Interviewer: The target is a DUF503 domain-containing protein, with this sequence: MNTVVIQIGNSDDRLSQRDWVRFRARVREVVCRYCAQIHFDGHSNSDAVWQNACFVAEIPEGLSEVALKDVLSEISDEFGQDSIAFTTGTTEFV

The starting design is a 66-residue minibinder: GKLKLLSVRRELYKDPPDENGLIEVVVPYEETYIDEETGEKTIETALLVYELNEKEVEEFIKKFRQ

Predicted starting complex, target first:
């Protein structure tokens, strides 16, 4: 099973709180649309000094990782962010 | 048609005061849409946005956290 971990932040404080919530929601929508199953979806507390969110999901067979990265990159550009962390790997259950 | 369900996570976000002392307060909530024909479910985040002075923010937070 192939797994993706997608992480976003607001460590530059570029995003207003409204835009942070919107950015997080937009990324979540893409993960929901492109990935087979979301295993984890979480974010820092609303009053946290470092605002981060993380999505862990299963990549379906036949999904182009390049296409997913392109959509995420477009969202990153839309919100003026430099990048989105994108990690893939194989998940084993031990 | 679509059936819409609402769910509030009881989170509150606020910016620092602007130059006029007004604070933007944001309360996200989830909207769940179910396609009546397919049963397909989508979840979207929507926002309640308020522009409040410092006193109003204090009262808002008290009520929100009750």
């Amino acid at each position: 099973m192939n797994t993706v971990v997608i992480q976003i932040g607001n460590s530059d404080d570029r995003l207003s709180q409204r835009d942070w919530v919107r950015f997080r929601a937009r990324v979540r929508e893409v993960v929901c649309r492109y990935c087979a199953q979301i295993h984890f979806d979480g974010h820092s507390n609303s009053d946290a000094v470092w605002q981060n969110a993380c999505f862990v999901a299963e990549i379906p067979e036949g999904l182009s990782e390049v296409a997913l990265k392109d959509v995420l990159s477009e969202i990153s550009d839309e919100f003026g962010q430099d990048s989105i962390a994108f990690t893939t790997g194989t998940t084993e259950f031990v | 048609g679509k059936l819409k369900l609402l769910s509030v996570r009881r989170e509150l976000y606020k910016d620092p005061p602007d130059e006029n002392g007004l604070i933007e307060v944001v309360v996200p909530y989830e909207e769940t849409y179910i396609d009546e024909e397919t049963g397909e479910k989508t979840i979207e985040t929507a926002l309640l946005v308020y522009e409040l002075n410092e006193k109003e923010v204090e009262e808002f937070i008290k009520k929100f956290r009750q």

Designer: Every structure and binding outcome we discuss is computed, not measured.

Interviewer: The first mutant is V26T+I43L. Binder Val26, on strand 3, rests against target Arg18, and binder Ile43, on strand 4, grazes target Arg28. Does this give the target a stronger partner?

Designer: No, an equivalent one is predicted, so the starting design remains our template. Thr26 keeps Arg18 and adds target Val21, Leu43 lies against target Arg28 and Cys32, and binder Asp15 hydrogen-bonds to the Arg18 backbone. Binder Glu30 gains a salt bridge to Arg28 but also approaches the target's like-charged Asp41, which may offset the gains.

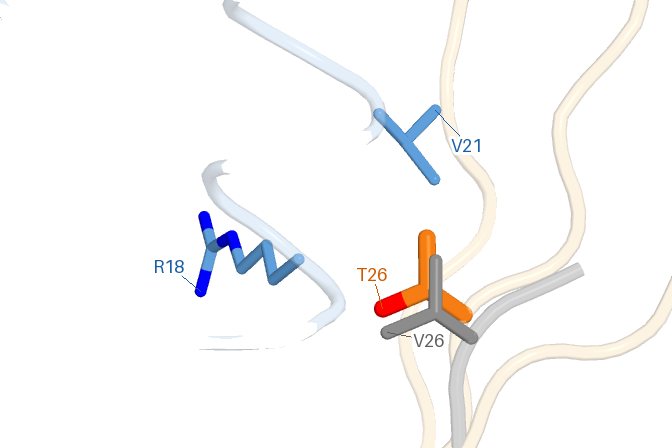
V26T beside target Arg18 and Val21, with the old side chain gray, the new one orange and target residues blue. Here and below, any dashes link polar atoms that lie close in one sampled model; the text goes by what most predictions agree on, which may be fewer bonds.

Interviewer: Binder Glu40, on strand 4, has no lasting contact with the target. What's E40K likely to do to binding?

Designer: Likely enhance it, according to the prediction, so this mutant becomes the template. Lys40 only brushes target Cys32, and binder Thr45 loses its packing against target Ala25. The charge reversal may suit this edge of the interface, but those contacts don't explain the gain.

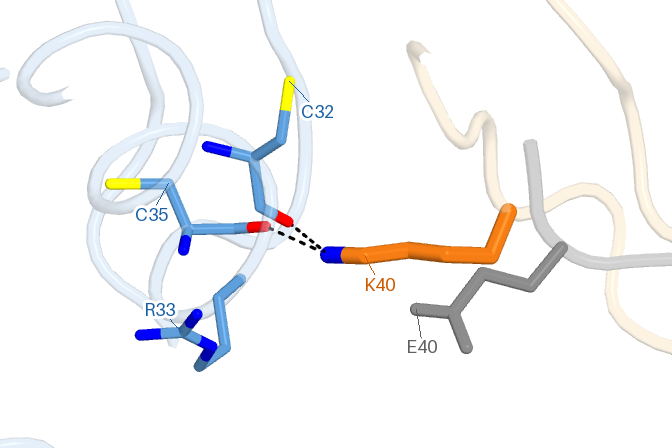
E40K near target Cys32, Arg33 and Cys35, with the old binder laid onto the new pose.

Interviewer: Binder Lys14, on strand 2, grazes target Gln17, while binder Lys41, on strand 4, has no stable partner. Would K14R+K41R bind less well than the template?

Designer: No, it is predicted to bind about as well, and the template stays. Both arginines keep the positive charge and behave much like the lysines. Binder Arg9 comes near target Arg28, with no evident net cost.

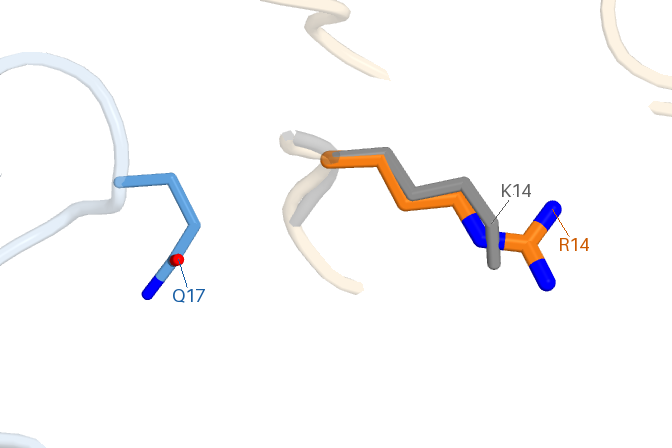
K14R beside target Gln17.

Interviewer: E11Y+K14Q changes Lys14 again, along with the binder's loop residue Glu11, which forms a salt bridge with target Arg24 and both hydrogen-bonds to and rests against target His43. Before I order it, does it hurt binding?

Designer: Yes, predicted binding suffers. Tyr11 still lies against His43 but loses both polar interactions, while Gln14 still grazes target Gln17. Binder Tyr13 gains a hydrogen bond to His43 and leaves target Trp20. I suspect the missing salt bridge, though the two mutations aren't separated.

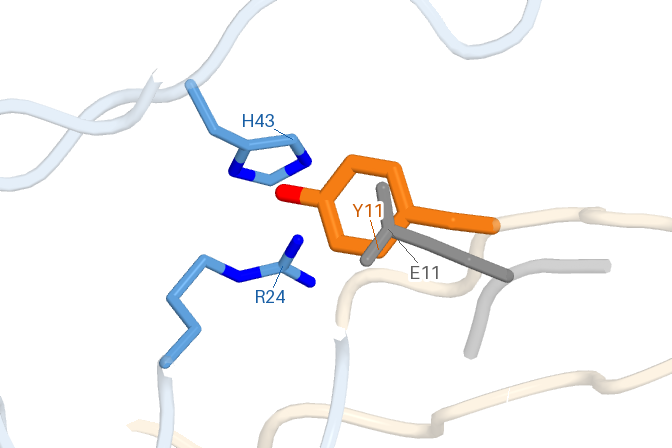
E11Y with target Arg24 and His43.

Interviewer: Binder Tyr13, on strand 2, contacts target Gln17, Trp20, Val21 and Ser46 and hydrogen-bonds to Arg24. Binder Leu47, on strand 4, sits against target Val21 and Arg22. Does Y13V+L47I make the binder stickier?

Designer: No, less sticky in the prediction. Ile47 keeps the leucine's partners, but Val13 reaches only Gln17 and Ser46, and binder Leu12 loses its backbone hydrogen bond to Ser46. New packing by binder Ile43 and Thr45 doesn't compensate. Valine is probably too small to stand in for the ring and its hydroxyl, although L47I may contribute.

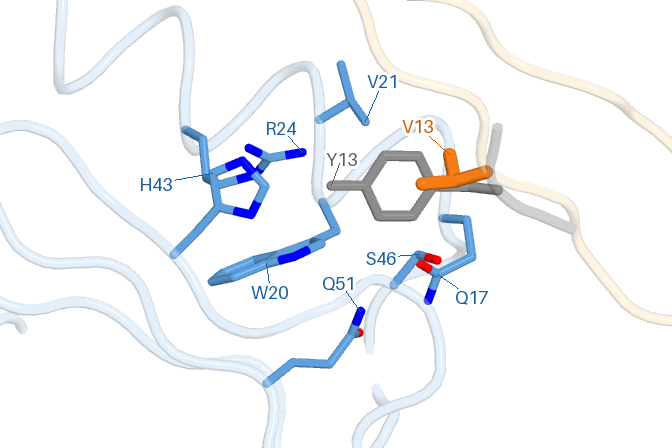
Y13V among target Gln17, Trp20, Val21, Arg24 and Ser46.

Interviewer: Binder Glu24, on strand 3, forms a salt bridge with target Arg18 in the starting design but only skims it in the template. Does E24M give the target a stronger partner?

Designer: No, a far weaker one is predicted. Met24 does settle against Arg18, but it has no charge. The acid may matter for balancing that arginine even when their direct contact is light.

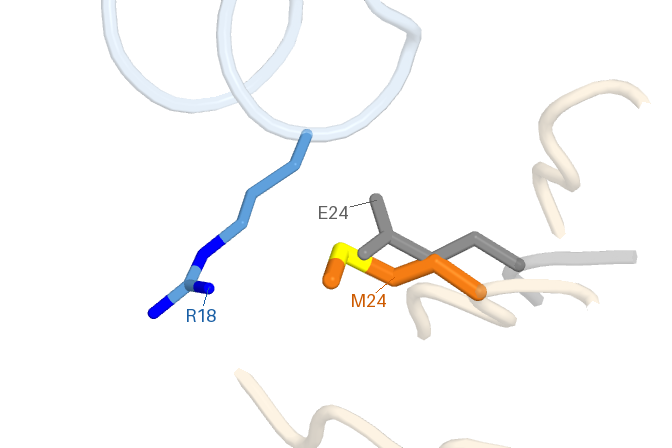
E24M beside target Arg18.

Interviewer: Back to binder Leu47, against target Val21 and Arg22. What's L47F likely to do to binding?

Designer: Likely diminish it, by the prediction. Phe47 keeps both partners and adds target Arg18, so lost contact isn't the explanation. The larger, rigid ring may fit this helix surface less comfortably than leucine.

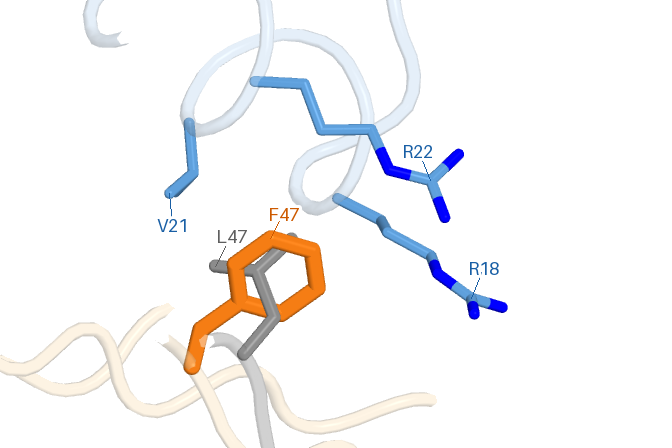
L47F with target Arg18, Val21 and Arg22.

Interviewer: Binder Asp15, on strand 2, nestles against target Ser16 and Gln17 and hydrogen-bonds to the Gln17 backbone. Would D15H bind less well than the template?

Designer: Yes, far less well in the prediction, which no longer places the binder reliably. Gln17 lies at the start of a target helix, where exposed backbone NH groups welcome a small, negatively charged acceptor. Histidine probably can't fill that role.

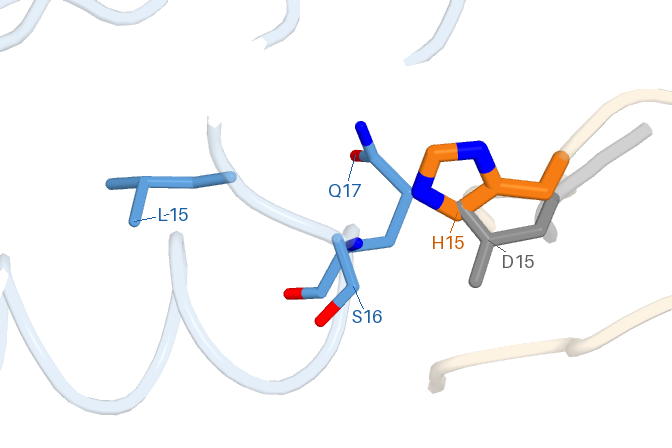
D15H near target Leu15, Ser16 and Gln17.

Interviewer: E24D+L47K shortens the binder acid near target Arg18 and replaces the leucine on target Val21 and Arg22. Before it goes on the order sheet, does it hurt binding?

Designer: Yes, predicted binding suffers badly, and there is no trustworthy arrangement to read contacts from. Lys47 would put positive charge on a nonpolar spot flanked by target arginines, and Asp24 may fall short of Arg18. Either or both could be responsible.

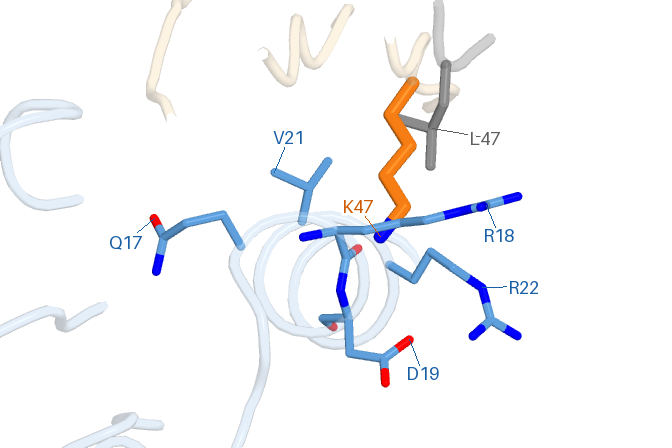
L47K laid onto the earlier design's pose, near target Arg18, Val21 and Arg22.

Interviewer: E24K+K41Y changes that same acid near target Arg18, plus binder Lys41, which has no regular contact. Does it make the binder stickier?

Designer: No, it is predicted to be far less sticky, and its position on the target becomes uncertain. Lys24 would plausibly repel Arg18. That fits the poor showing of methionine and aspartate there, if the site needs both glutamate's charge and its reach, but Tyr41's share is unknown.

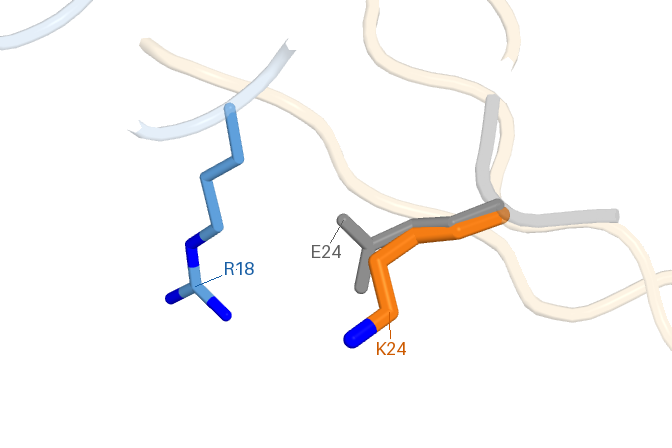
E24K beside target Arg18.

Interviewer: Binder Val26 leans on target Arg18. Could you check whether V26R gives the target a stronger partner?

Designer: The prediction is a far weaker one, with no dependable binding geometry. Threonine, about the size of valine, is tolerated here in V26T+I43L. Arginine is much longer and positive, so it probably crowds and repels Arg18.

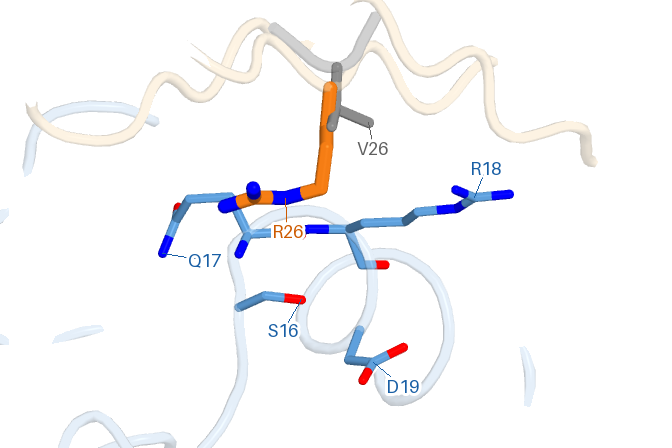
V26R laid onto the earlier design's pose, near target Ser16, Gln17, Arg18 and Asp19.

Interviewer: In the template, binder Arg9 on strand 1 hydrogen-bonds to target His43, and binder Glu11 engages target His43 and Arg24. What's R9L+E11Y likely to do to binding?

Designer: Likely diminish it sharply, by the prediction, and the modelled complex is too uncertain to interpret. Leucine can't make that side-chain hydrogen bond, and tyrosine can't make the salt bridge. Both mutants containing E11Y fare poorly, which suggests this polar cluster matters, though neither isolates the mutation.

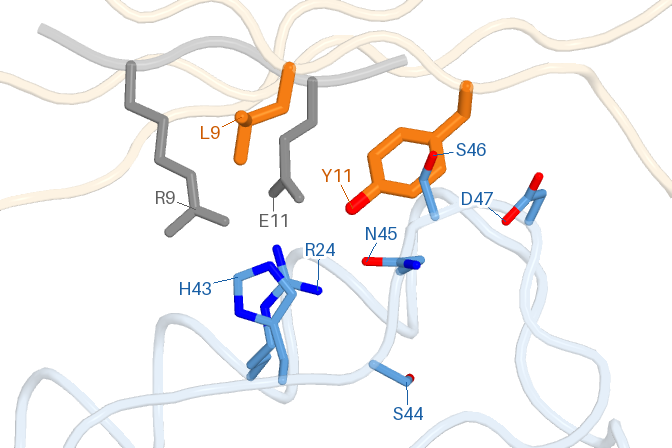
R9L+E11Y laid onto the earlier design's pose, near target Arg24, His43, Ser44 and Ser46.

Interviewer: Binder Glu30, on strand 3, forms a salt bridge with target Arg28, while Lys55, in the binder's helix, has no persistent target contact. Would E30D+K55E bind less well than the template?

Designer: No, it is predicted to bind better, and both mutations join E40K in the template. Asp30 keeps the salt bridge, binder Thr45 gains a hydrogen bond to Arg28, and Glu55 stays out of contact. The shorter acid may hold Arg28 in a better position, or the added negative charge may suit this arginine-rich target face.

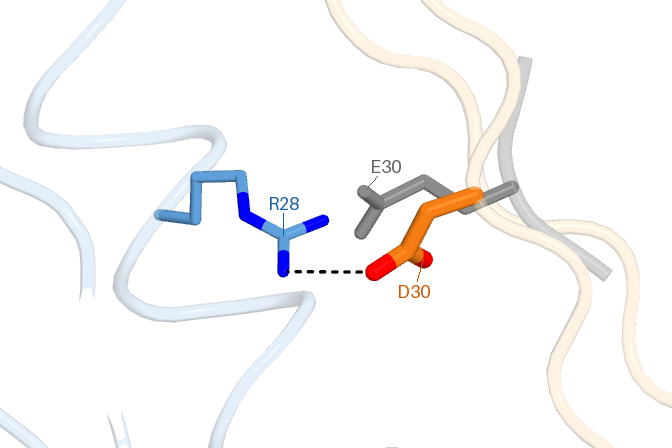
E30D beside target Arg28.

Interviewer: Binder Leu48, on strand 4, doesn't consistently touch the target. Before I order L48D, does it hurt binding?

Designer: No, it's essentially neutral in the prediction, and the template keeps leucine. Asp48 finds no target partner either. Neighbouring side chains on a strand point opposite ways, so with binder Leu47 facing the target, this one probably faces away.

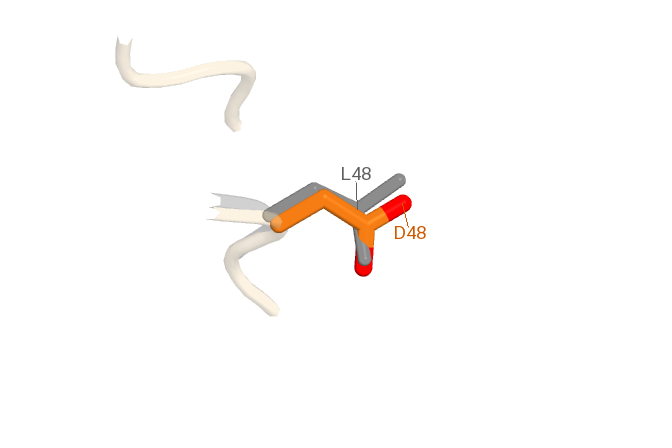
L48D, with no target residue close enough to be drawn.

Interviewer: Binder Asp15 holds the start of the target helix at Ser16 and Gln17, and binder Pro28, on strand 3, rests on target Val21. Does D15Y+P28L make the binder stickier?

Designer: No, far less sticky as modelled, with no reliable placement on the target. D15H suggests that losing the aspartate could be enough by itself, so this says little about whether Pro28 is replaceable.

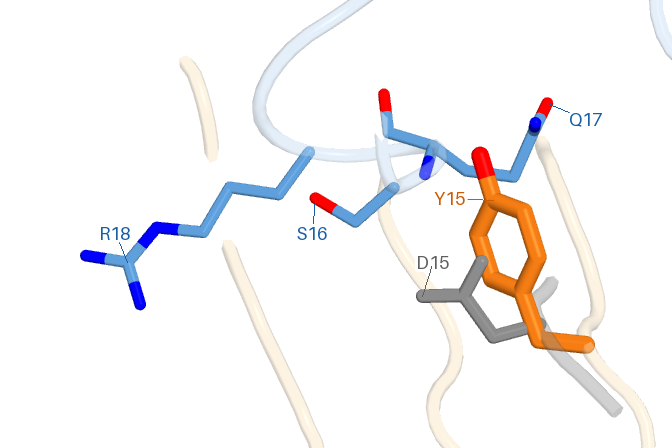
D15Y laid onto the earlier design's pose, near target Ser16, Gln17 and Arg18.

Interviewer: Binder Asp30 and Thr45, on strands 3 and 4, hold target Arg28 by a salt bridge and a hydrogen bond. Does D30E+T45S give the target a stronger partner?

Designer: No, a weaker one is predicted. Neither Glu30 nor Ser45 maintains contact, and binder Ile43 stops packing against Arg28 too. Glutamate does form that bridge in the earlier template, alongside Thr45, so length alone is an incomplete explanation. These residues probably position the arginine together.

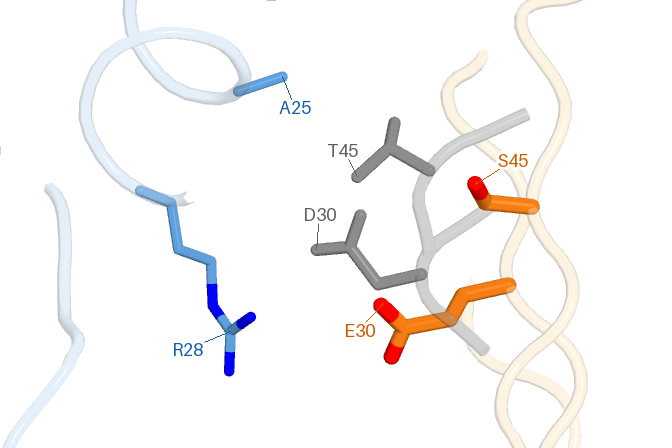
D30E+T45S with target Ala25 and Arg28.

Interviewer: Binder Lys40 only brushes target Cys32. What's K40N likely to do to binding?

Designer: The prediction is that it diminishes it. Asn40 grazes target Gln37 instead, and binder Asp30 loses its salt bridge to target Arg28. Lysine outperforms both glutamate and asparagine here, perhaps because its length or charge helps seat the binder, though its faint contact leaves the mechanism unclear.

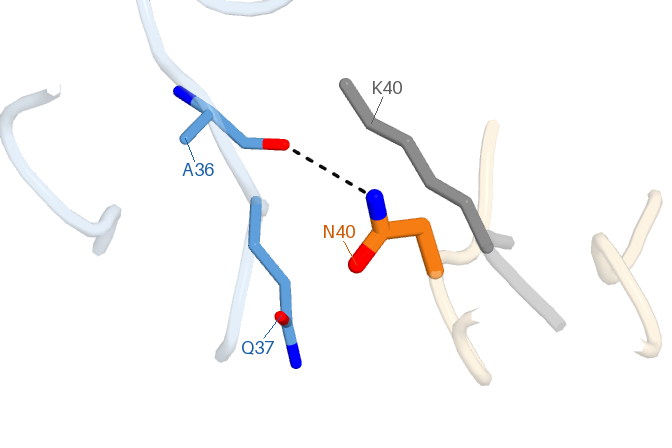
K40N near target Ala36 and Gln37, with the old binder laid onto the new pose.

Interviewer: Binder Ile43 lies against target Arg28, and Val57, in the binder's helix, has no stable target contact. Would I43T+V57Y bind less well than the template?

Designer: No, it is expected to bind better, and it becomes the template. Thr43 still lies against Arg28, and Tyr57 stays off the target. The backbone of binder Lys41 now hydrogen-bonds to target Gln37, and binder Thr42 meets target Cys32. The smaller threonine may let strand 4 settle closer, but an indirect effect of Tyr57 is also possible.

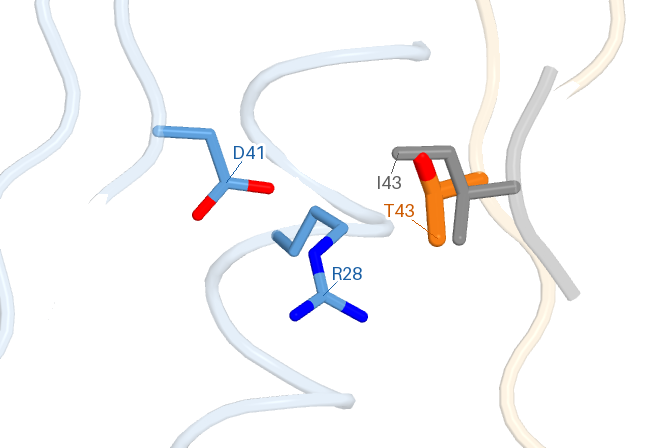
I43T with target Arg28 and Asp41.

Interviewer: Binder Lys14 skims target Gln17, and Glu37, in a binder loop, has no lasting contact. Before I put K14H+E37D on the order sheet, does it hurt binding?

Designer: Yes, predicted binding suffers greatly. His14 still skims Gln17 and Asp37 has no partner, but binder Lys41 and Thr42 lose their contacts with target Gln37 and Cys32. Shortening the acid might disturb the loop leading into strand 4, or the charge at position 14 might matter. The mutated residues' own contacts don't explain so large a drop.

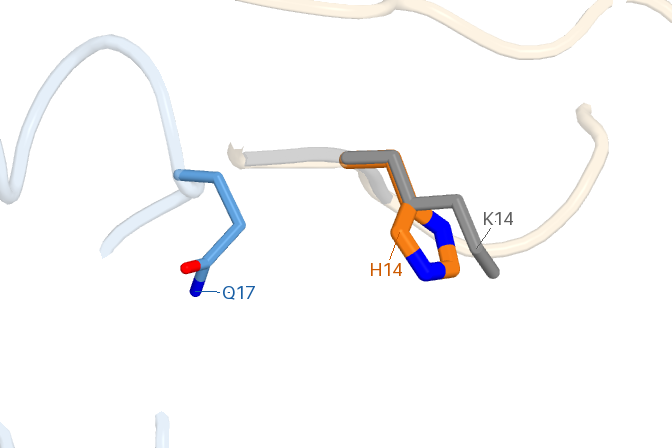
K14H beside target Gln17.

Interviewer: Which design comes out best overall?

Designer: The one carrying E30D+E40K+I43T+K55E+V57Y. It is predicted to bind far better than the start, with a confidently modelled interface. Its sequence is: GKLKLLSVRRELYKDPPDENGLIEVVVPYDETYIDEETGKKTTETALLVYELNEEEYEEFIKKFRQ

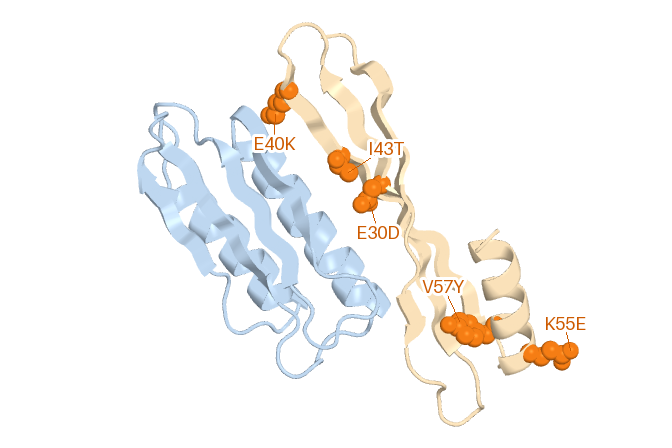
The whole final complex, with the target pale blue, the binder pale orange and side chains that differ from the start as orange spheres.

Interviewer: So what does this target want from a binder?

Designer: The predictions favor acids facing the arginines of the target helix: binder Glu24 for Arg18, Glu11 for Arg24, and Asp30, supported by Thr45, for Arg28. They also favor binder Asp15 at the start of that helix and the broad ring of binder Tyr13 across target Gln17, Trp20 and Val21. Modest nonpolar side chains, binder Val26, Pro28, Leu47 and Val49, cover target Arg18, Val21 and Arg22.

Along binder strand 4, they favor lysine at position 40, which in the final model hydrogen-bonds to the backbone of target Cys32 and Cys35 and rests on Ala36. The backbones of binder Gly39 and Lys41 bond to target Gln37, while binder Thr42 and Thr43 lie against target Cys32 and Arg28. Asp30 and Thr43 each arrive with a second mutation, so their individual benefit remains an inference.

The predictions argue against positive charge beside target Arg18, an aromatic ring at binder position 47, and replacing binder Asp15 or Glu24. Paired mutations suggest the same caution for binder Glu11 and Tyr13. On this surface, they favor matching charge and size over simply adding contacts.